# Side-chain edits in a minibinder against a Sulfitobacter DUF995 protein

A loop phenylalanine is the most distinctive residue of this site on the DUF995 domain-containing protein from Sulfitobacter, and side chains from two helices of a 93-residue minibinder gather around it. All structures and outcomes here are computed, and none of the binders has been made or assayed.

Target sequence: MKPLIAALLLGAGIASAEPLDTAQAFRDYVGGKTIYFDRGDGRGVTAAESYMEDRRVRWSERDGTCIEGEWFARDGLICFTYENNPDPQCWAVERTSTGIVAVLRNGGFPTRIVESDPGKDAFQCLGPKVGV

Starting binder sequence: IPPPSEQEKIIISFIMKVGREWVAENREFAKEAGANPGDEALVGALLQAFKKFLERAVAKDEEIRENHAEPLFRFFEGNLPNVAEYLAKLAAQ

The two are predicted to dock like this:
């Protein structure tokens, strides 16, 4: 097989991972969803983020943590601020065949977090909006 | 995605400190591995060498050894590509 065929294979490989590096690309994947995360610390799926209208988010942890925030796109990164910490946390986000992978870019260490299926143990906090 | 937990901050800060110390003496190794991220044997050798140094650093720090060692090494093993990336970035500075 000649180099032309190898070049076509390289093109297919490029399409296998998709950066979510604009507001539109990120919103198209996360909008209206609750996405569950594994922090890579051996505790499994302990966190979830619900993506709501107007780039609002609600972060839930199995320990009862429930905080709200918002996201925005900046310089190819997806950034988050929360009610308990206004300093933006900015992530390089890619979509893979199994979900998203995010790597922190403005925290000094490139911490990694991975979308993961919670199975039967799905959870999320209800927040003030549920309590009307 | 919010900031790391308090324990994660302690663990990450310690790994970063040890990483700076290790790269100060191993810059060429970290540079070579950073230039060849697809070389699994080379990156594996980098991480193995750093892990040995990290183990010694943990053993010498009473606070980390007594309160954080198990979760620290769980974090390390769950974040191998990211540790390698960090060491390569240090070496490039």
């Amino acid at each position: 097989m000649k180099p032309l065929i190898a070049a076509l294979l390289l093109g297919a490989g490029i399409a296998s991972a998709e950066p979510l590096d604009t507001a539109q690309a990120f919103r198209d994947y996360v909008g209206g969803k609750t996405i569950y995360f594994d922090r890579g610390d051996g505790r499994g799926v302990t966190a979830a983020e619900s993506y709501m209208e107007d780039r609002r988010v609600r972060w839930s942890e199995r320990d009862g943590t429930c905080i709200e925030g918002e996201w925005f796109a900046r310089d190819g990164l997806i950034c988050f601020t929360y009610e308990n910490n206004p300093d933006p946390q900015c992530w390089a986000v890619e979509r893979t065949s199994t979900g998203i992978v995010a790597v922190l870019r403005n925290g000094g260490f490139p911490t990694r977090i991975v979308e993961s299926d919670p199975g039967k143990d799905a959870f999320q906090c209800l927040g003030p909006k549920v309590g009307v | 995605i919010p900031p790391p937990s308090e324990q994660e901050k302690i663990i990450i800060s310690f790994i970063m400190k040890v990483g700076r110390e290790w790269v100060a003496e191993n810059r060429e190794f970290a540079k070579e591995a950073g230039a060849n991220p697809g070389d699994e044997a080379l990156v594996g050798a980098l991480l193995q060498a750093f892990k040995k140094f990290l183990e010694r650093a943990v053993a010498k720090d009473e606070e980390i050894r007594e309160n954080h060692a198990e979760p620290l090494f769980r974090f390390f093993e769950g974040n191998l590509p990211n540790v390698a990336e960090y060491l390569a970035k240090l070496a490039a500075q």

That phenylalanine, target F109, meets binder I12 and M16 from helix 1 and F75, N82, V83 and Y86 from helix 3. The binder's N-terminal loop covers a second patch, which includes target W59, F80, Y82 and W91. Each variant makes one edit to the best binder so far, called the reference, and is compared with it. The starting design is the first reference.

## Y to F at position 86

Binder Y86, in helix 3, rests against target F109 and P110. Removing its hydroxyl is predicted to be harmless, and the reference stays the same. F86 keeps the F109 contact but loses P110, which suggests that the hydroxyl and this P110 contact contribute little.

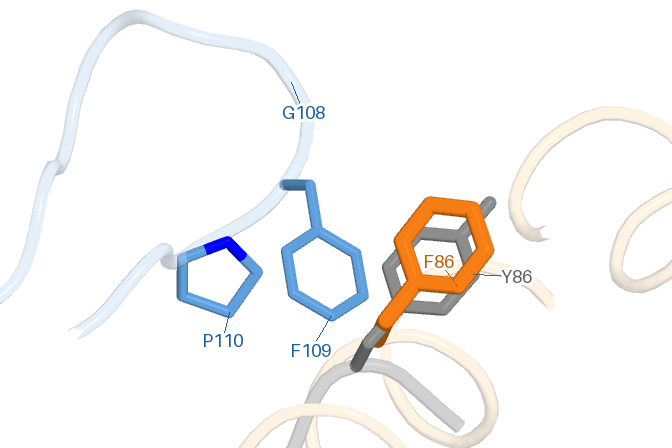
Y to F at position 86 beside target F109 and P110, with the old side chain gray, the new one orange and target residues blue. Throughout, dashed lines are the polar contacts of just the one model drawn; the text follows the consensus of the predictions, so the two can differ.

## P to Y at position 2

In the binder's N-terminal loop, P2 touches target W59 and Y82. With tyrosine here, predicted binding is essentially unchanged, and the edit is not kept. Y2 additionally reaches target I67 and N84, hydrogen bonds to N84 and forms a backbone hydrogen bond with Y82. The contacts do not explain why these additions bring no gain.

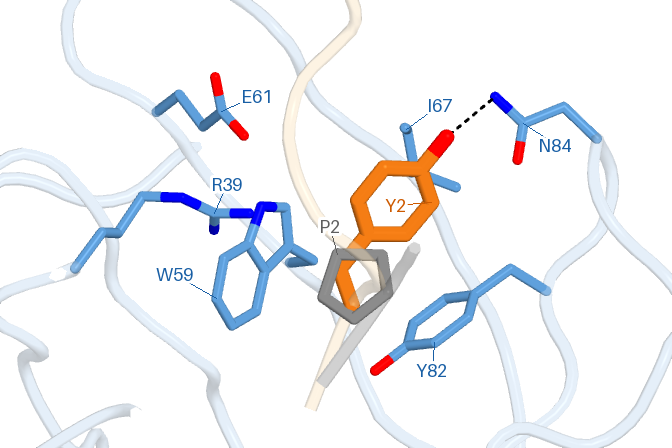
P to Y at position 2, with target W59, I67, Y82 and N84.

## M to L at position 16

Leucine replaces binder M16, a helix 1 residue lying against target G108 and F109. The variant ranks worse, so methionine stays. No reliable bound arrangement emerges, leaving the new contacts unknown. Possibly the shorter, branched leucine cannot follow the target loop as methionine does.

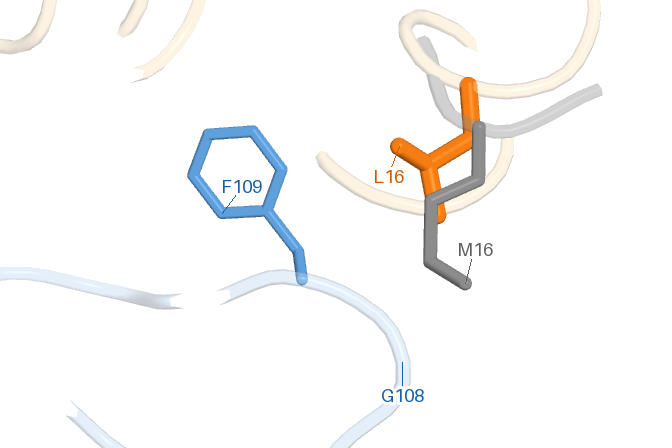
M to L at position 16, with target G108 and F109.

## P to L at position 2

This edit exchanges binder P2, which touches target W59 and Y82, for a larger aliphatic residue. It is predicted to be tolerated, without displacing the reference. L2 touches only W59, and binder P3 loses target N85. The proline's particular contacts therefore seem dispensable.

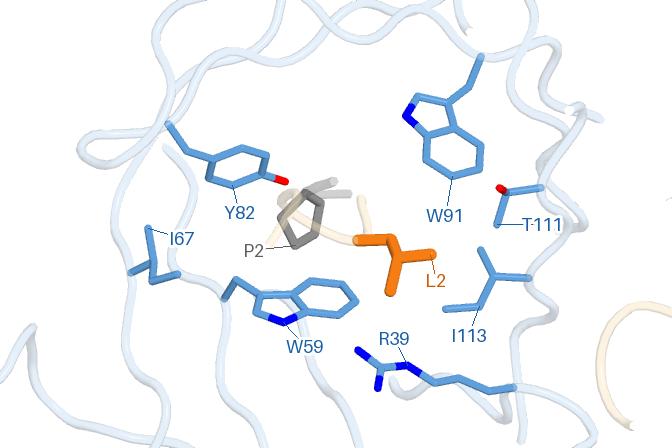
P to L at position 2, near target W59, I67 and Y82.

## N to W at position 82

Binder N82, in helix 3, sits against target F109, P110 and R112 and hydrogen bonds to the P110 backbone. Tryptophan is predicted to be harmful here and is dropped. The variant cannot be placed on the target with confidence, so crowding by the rigid indole is only a plausible explanation.

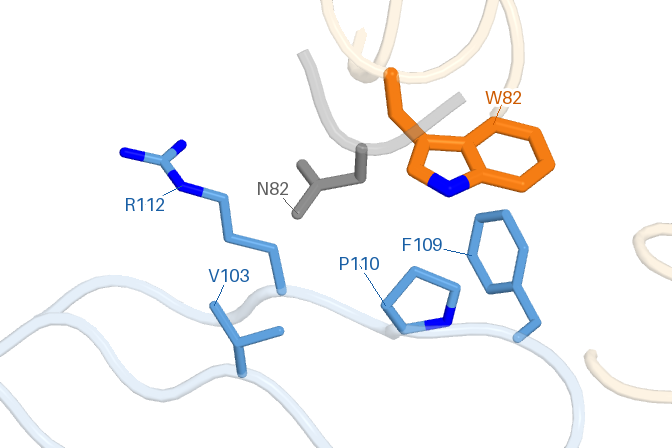
N to W at position 82, among target V103, F109, P110 and R112.

## E to R at position 8

On helix 1, binder E8 forms a salt bridge with target R39 while lying near the similarly charged D41. Reversing its charge reduces predicted binding, and glutamate is retained. The resulting geometry is uncertain, but trading attraction to R39 for repulsion probably costs more than pairing with D41 could return.

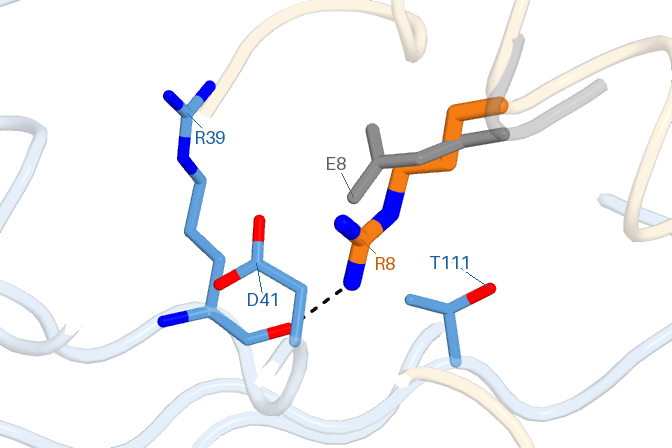
E to R at position 8, with target R39, D41 and T111.

## R to N at position 74

Binder R74, in helix 3, touches target D41 and hydrogen bonds to its backbone. The asparagine variant ranks about the same, leaving the reference in place. N74 touches target D41 and G42 without that bond, so neither the bond nor the positive charge appears essential.

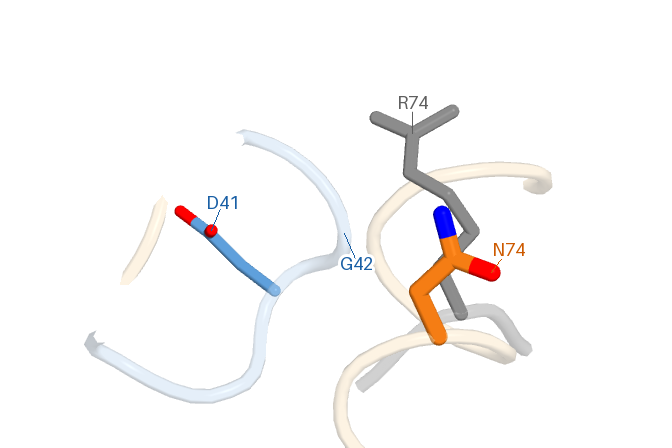
R to N at position 74, beside target D41 and G42.

## N to Q at position 79

This edit adds a methylene to binder N79, a helix 3 residue that only grazes target R39, G40 and R112. The modelled interface improves greatly, and the variant becomes the reference. Q79 hydrogen bonds to the backbones of those residues and lies against target F109, T111 and R112.

The extra length probably brings the amide within bonding distance of the target's main chain. That appears to outweigh losses elsewhere: binder I1 gives up its contact with target F37 and its backbone bond to W91, and binder R74 loses its bond to target D41.

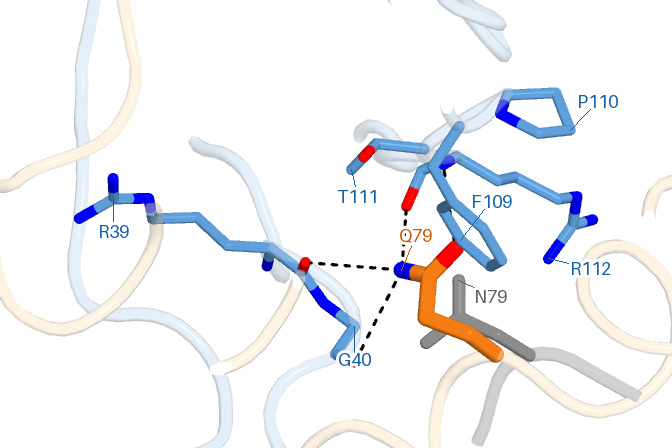
N to Q at position 79, with target R39, G40, F109, T111 and R112.

## Q to S at position 79

Serine puts a short polar group in place of binder Q79, which bonds to the backbones of target R39, G40 and R112. Predicted binding is reduced, so glutamine stays. S79 makes no lasting contact with the target, although binder I1 recovers its interactions with target F37 and W91. Polarity without reach seems insufficient.

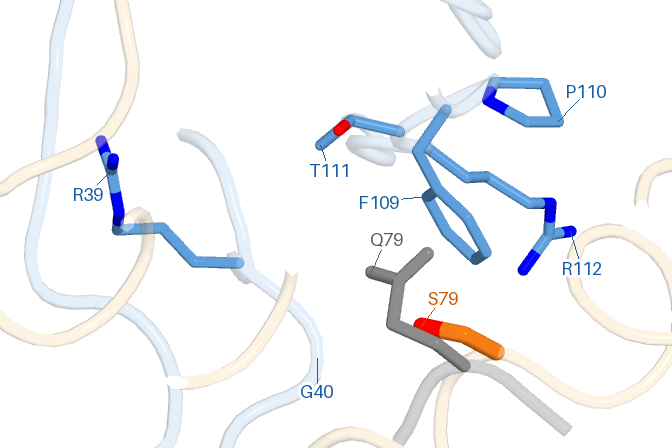
Q to S at position 79, with target R39, G40 and R112.

## N to L at position 82

Leucine is close in shape to binder N82, which touches target F109, P110 and R112 and bonds to the P110 backbone. The edit is predicted to be severely damaging and is discarded. L82 keeps the same neighbours without the hydrogen bond. Binder Q79 also loses its bond to target G40, and binder E85 its salt bridge with target R105. A branched, nonpolar group may fit awkwardly here and disturb nearby interactions.

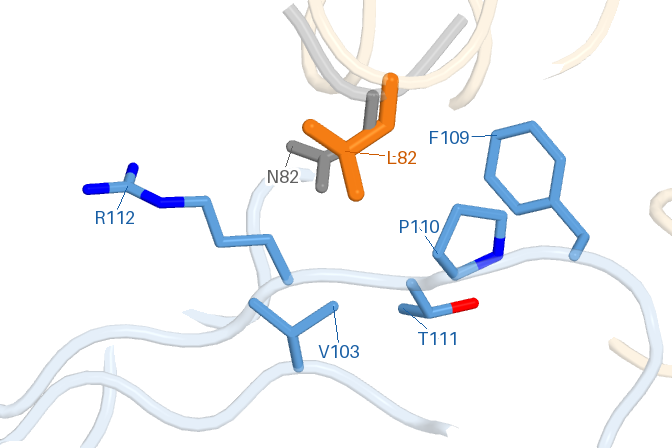
N to L at position 82, among target V103, F109, P110 and R112.

## P to G at position 2

In the current reference, binder P2 touches target W59, I67 and Y82. The glycine variant ranks far better and becomes the reference, carrying Q79 with it. The G2 backbone hydrogen bonds to target R39 and Y82. Binder I1 regains target F37, while binder P3 leaves target Q89 and gains I67 and Y82. Glycine has a backbone NH and unusual conformational freedom, and that freedom probably lets the loop settle in a way that proline, tyrosine and leucine do not.

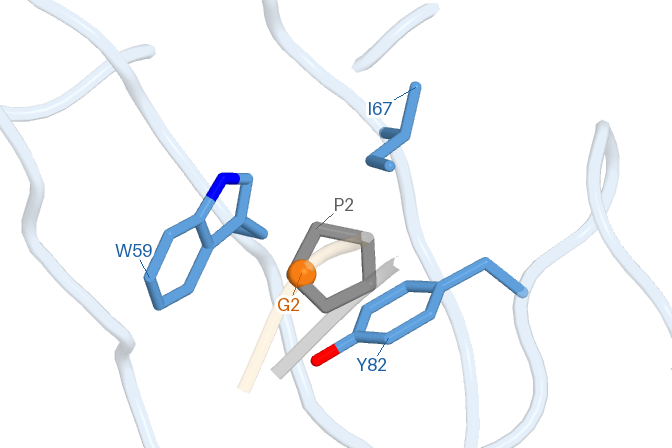
P to G at position 2, with target W59, I67 and Y82.

## Q to W at position 79

Binder Q79 bonds to the main chain of target R39, G40 and R112 and touches F109, T111 and R112. With tryptophan, the modelled interface deteriorates sharply, and the edit is rejected. W79 preserves the packing but bonds only to R39, and the binder loop's backbone bond to R39 shifts from G2 to P3. An indole can donate a hydrogen bond but lacks the amide's acceptor oxygen, which likely prevents it from bridging these target segments.

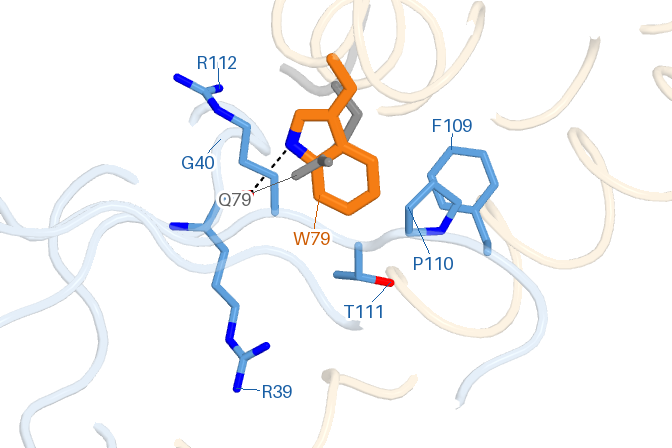
Q to W at position 79, near target R39, G40, F109 and R112.

## Q to D at position 79

Aspartate brings a negative charge to the site of binder Q79, whose backbone partners include the target arginines R39 and R112. Predicted binding is greatly reduced, and Q79 remains. D79 merely brushes R112, and binder F75 loses target D41. The carboxylate is probably too short, and it cannot donate hydrogen bonds to backbone carbonyls.

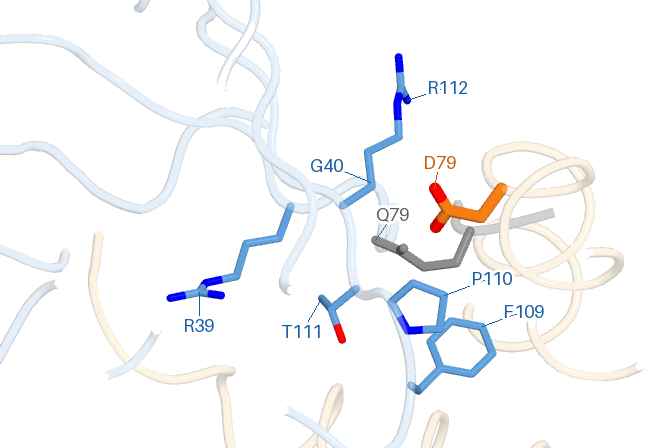
Q to D at position 79, with target R39, G40 and R112.

## P to E at position 3

Binder P3, in the N-terminal loop, lies against target I67, Y82 and N85. Glutamate is predicted to be very harmful and is not adopted. E3 trades those contacts for a hydrogen bond to target Q89. Binder G2 also loses its bond to target R39, and binder Q79 its contact with target T111. The proline ring may both cover this surface and steady the loop next to the flexible glycine.

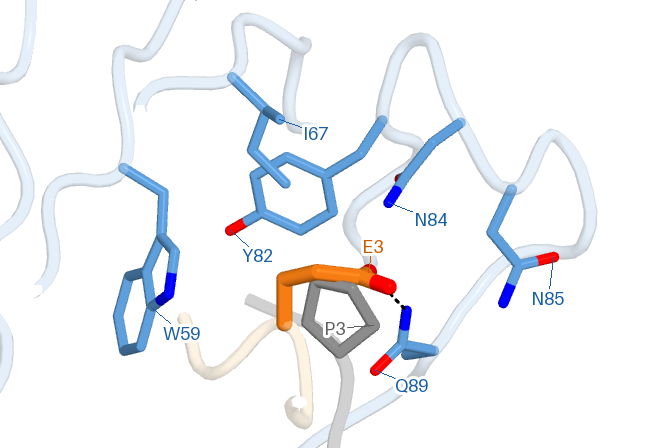
P to E at position 3, with target I67, Y82, N85 and Q89.

## M to W at position 16

A large aromatic residue replaces binder M16 beside target G108 and F109. This variant ranks far worse, and the reference stands. W16 touches the same residues, but binder N82 and E85 both lose contact with target P110. Binder R74 comes near the positive target R43, and the bond to target R39 passes from binder G2 to P3. The added bulk may shift the binder on the target.

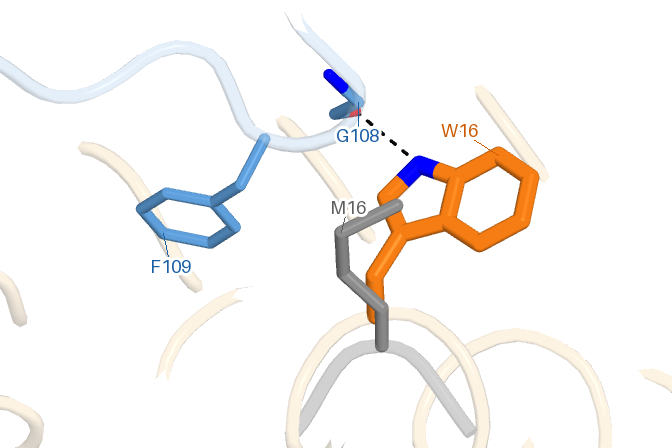
M to W at position 16, beside target G108 and F109.

## V to T at position 83

Binder V83, in helix 3, touches target F109, and threonine swaps one of its methyl groups for a hydroxyl. The edit is predicted to be tolerated but is not carried forward. T83 still touches F109, probably because its shape is so similar. The backbone bond to target R39 moves from binder G2 to P3, suggesting that this exchange alone costs little.

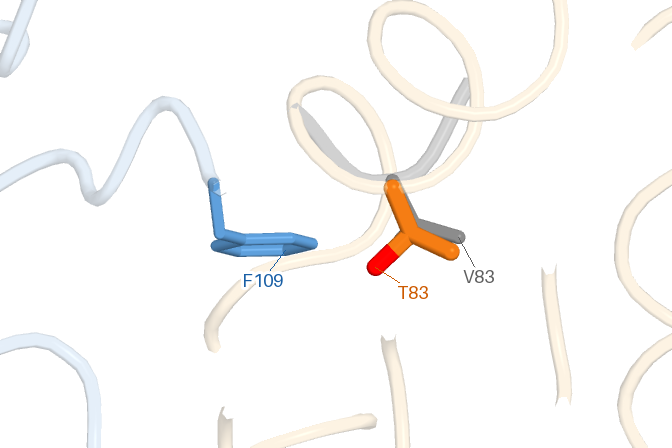
V to T at position 83, beside target F109.

## P to W at position 4

Binder P4, in the N-terminal loop, makes only glancing contact with target R39 and Q89. Tryptophan is predicted to be highly damaging, so proline is kept. W4 reaches target L104, but binder I1 loses target W59, binder G2 loses its bond to target R39, and binder P3 exchanges target I67 for W59. The new contact seems to come at the expense of the loop's overall fit.

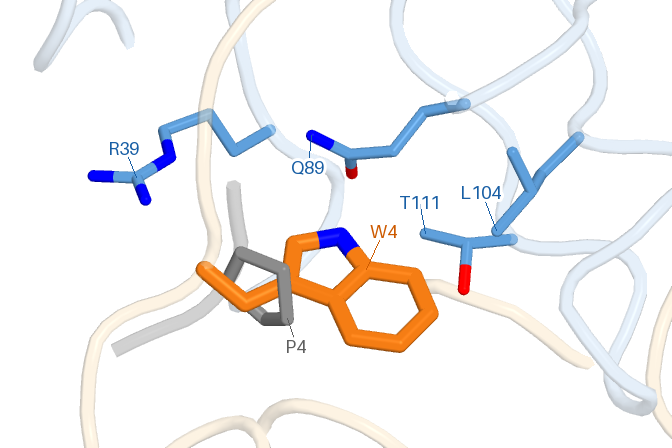
P to W at position 4, with target R39, Q89, L104 and T111.

## N to M at position 82

Methionine removes the amide of binder N82, which bonds to the target P110 backbone and touches F109, P110 and R112. Predicted binding is improved, and this variant becomes the reference. M82 keeps those neighbours and also reaches target V103, although the hydrogen bond is gone and binder Y86 loses target P110. Leucine also lacks that bond, so the difference likely lies in shape: a flexible, unbranched chain can extend to V103, whereas leucine and tryptophan seem to fit poorly.

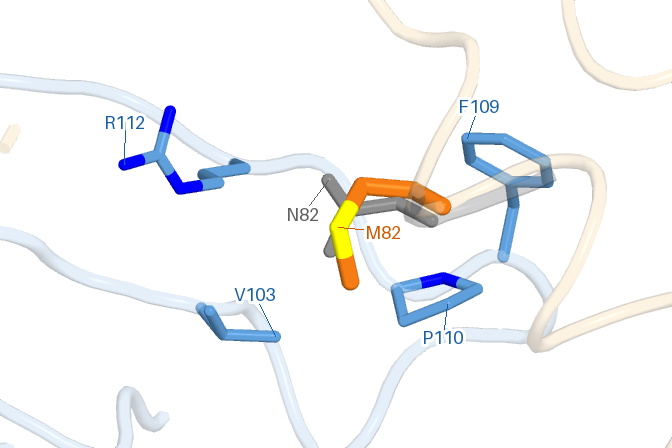
N to M at position 82, among target V103, F109, P110 and R112.

## The final design

The best design overall combines N to Q at position 79, P to G at position 2 and N to M at position 82. It ranks far better than the start, and its interface is predicted with confidence.

Final binder sequence: IGPPSEQEKIIISFIMKVGREWVAENREFAKEAGANPGDEALVGALLQAFKKFLERAVAKDEEIRENHAEPLFRFFEGQLPMVAEYLAKLAAQ

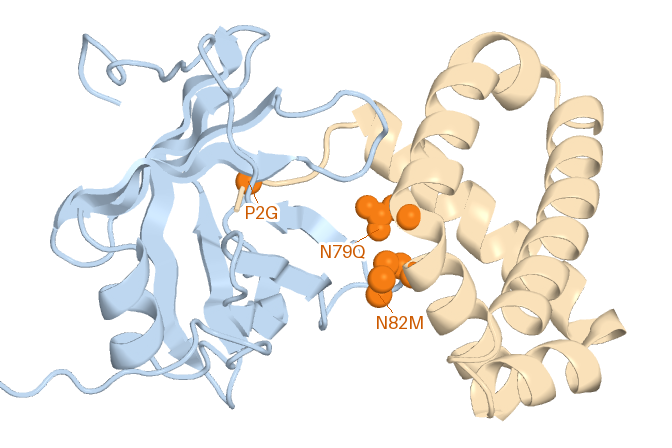
The whole final complex, with the target pale blue, the binder pale orange and the side chains that differ from the start as orange spheres.

## What this target wants from a binder

The predictions favor a largely nonpolar collar around target F109, built from binder I12, M16, F75, M82, V83 and Y86. Flexible methionine is preferred at positions 16 and 82, while threonine at 83 and phenylalanine at 86 are tolerated. Beside this collar, binder position 79 calls for glutamine, whose amide reaches the backbones of target R39, G40 and R112.

At the aromatic patch around target W59 and Y82, the models favor a binder loop with hydrophobic I1, glycine at position 2 and proline at positions 3 and 4. Binder E8 and E85 add salt bridges to target R39 and R105, respectively, although only E8 is probed by an edit. Binder position 74 accepts either arginine or asparagine.

The predictions argue against leucine or tryptophan at binder positions 16 and 82, shorter side chains or tryptophan at 79, arginine at 8, glutamate at 3 and tryptophan at 4. Added bulk alone brings no predicted gain, and the favored residues are those whose length and flexibility suit the local surface.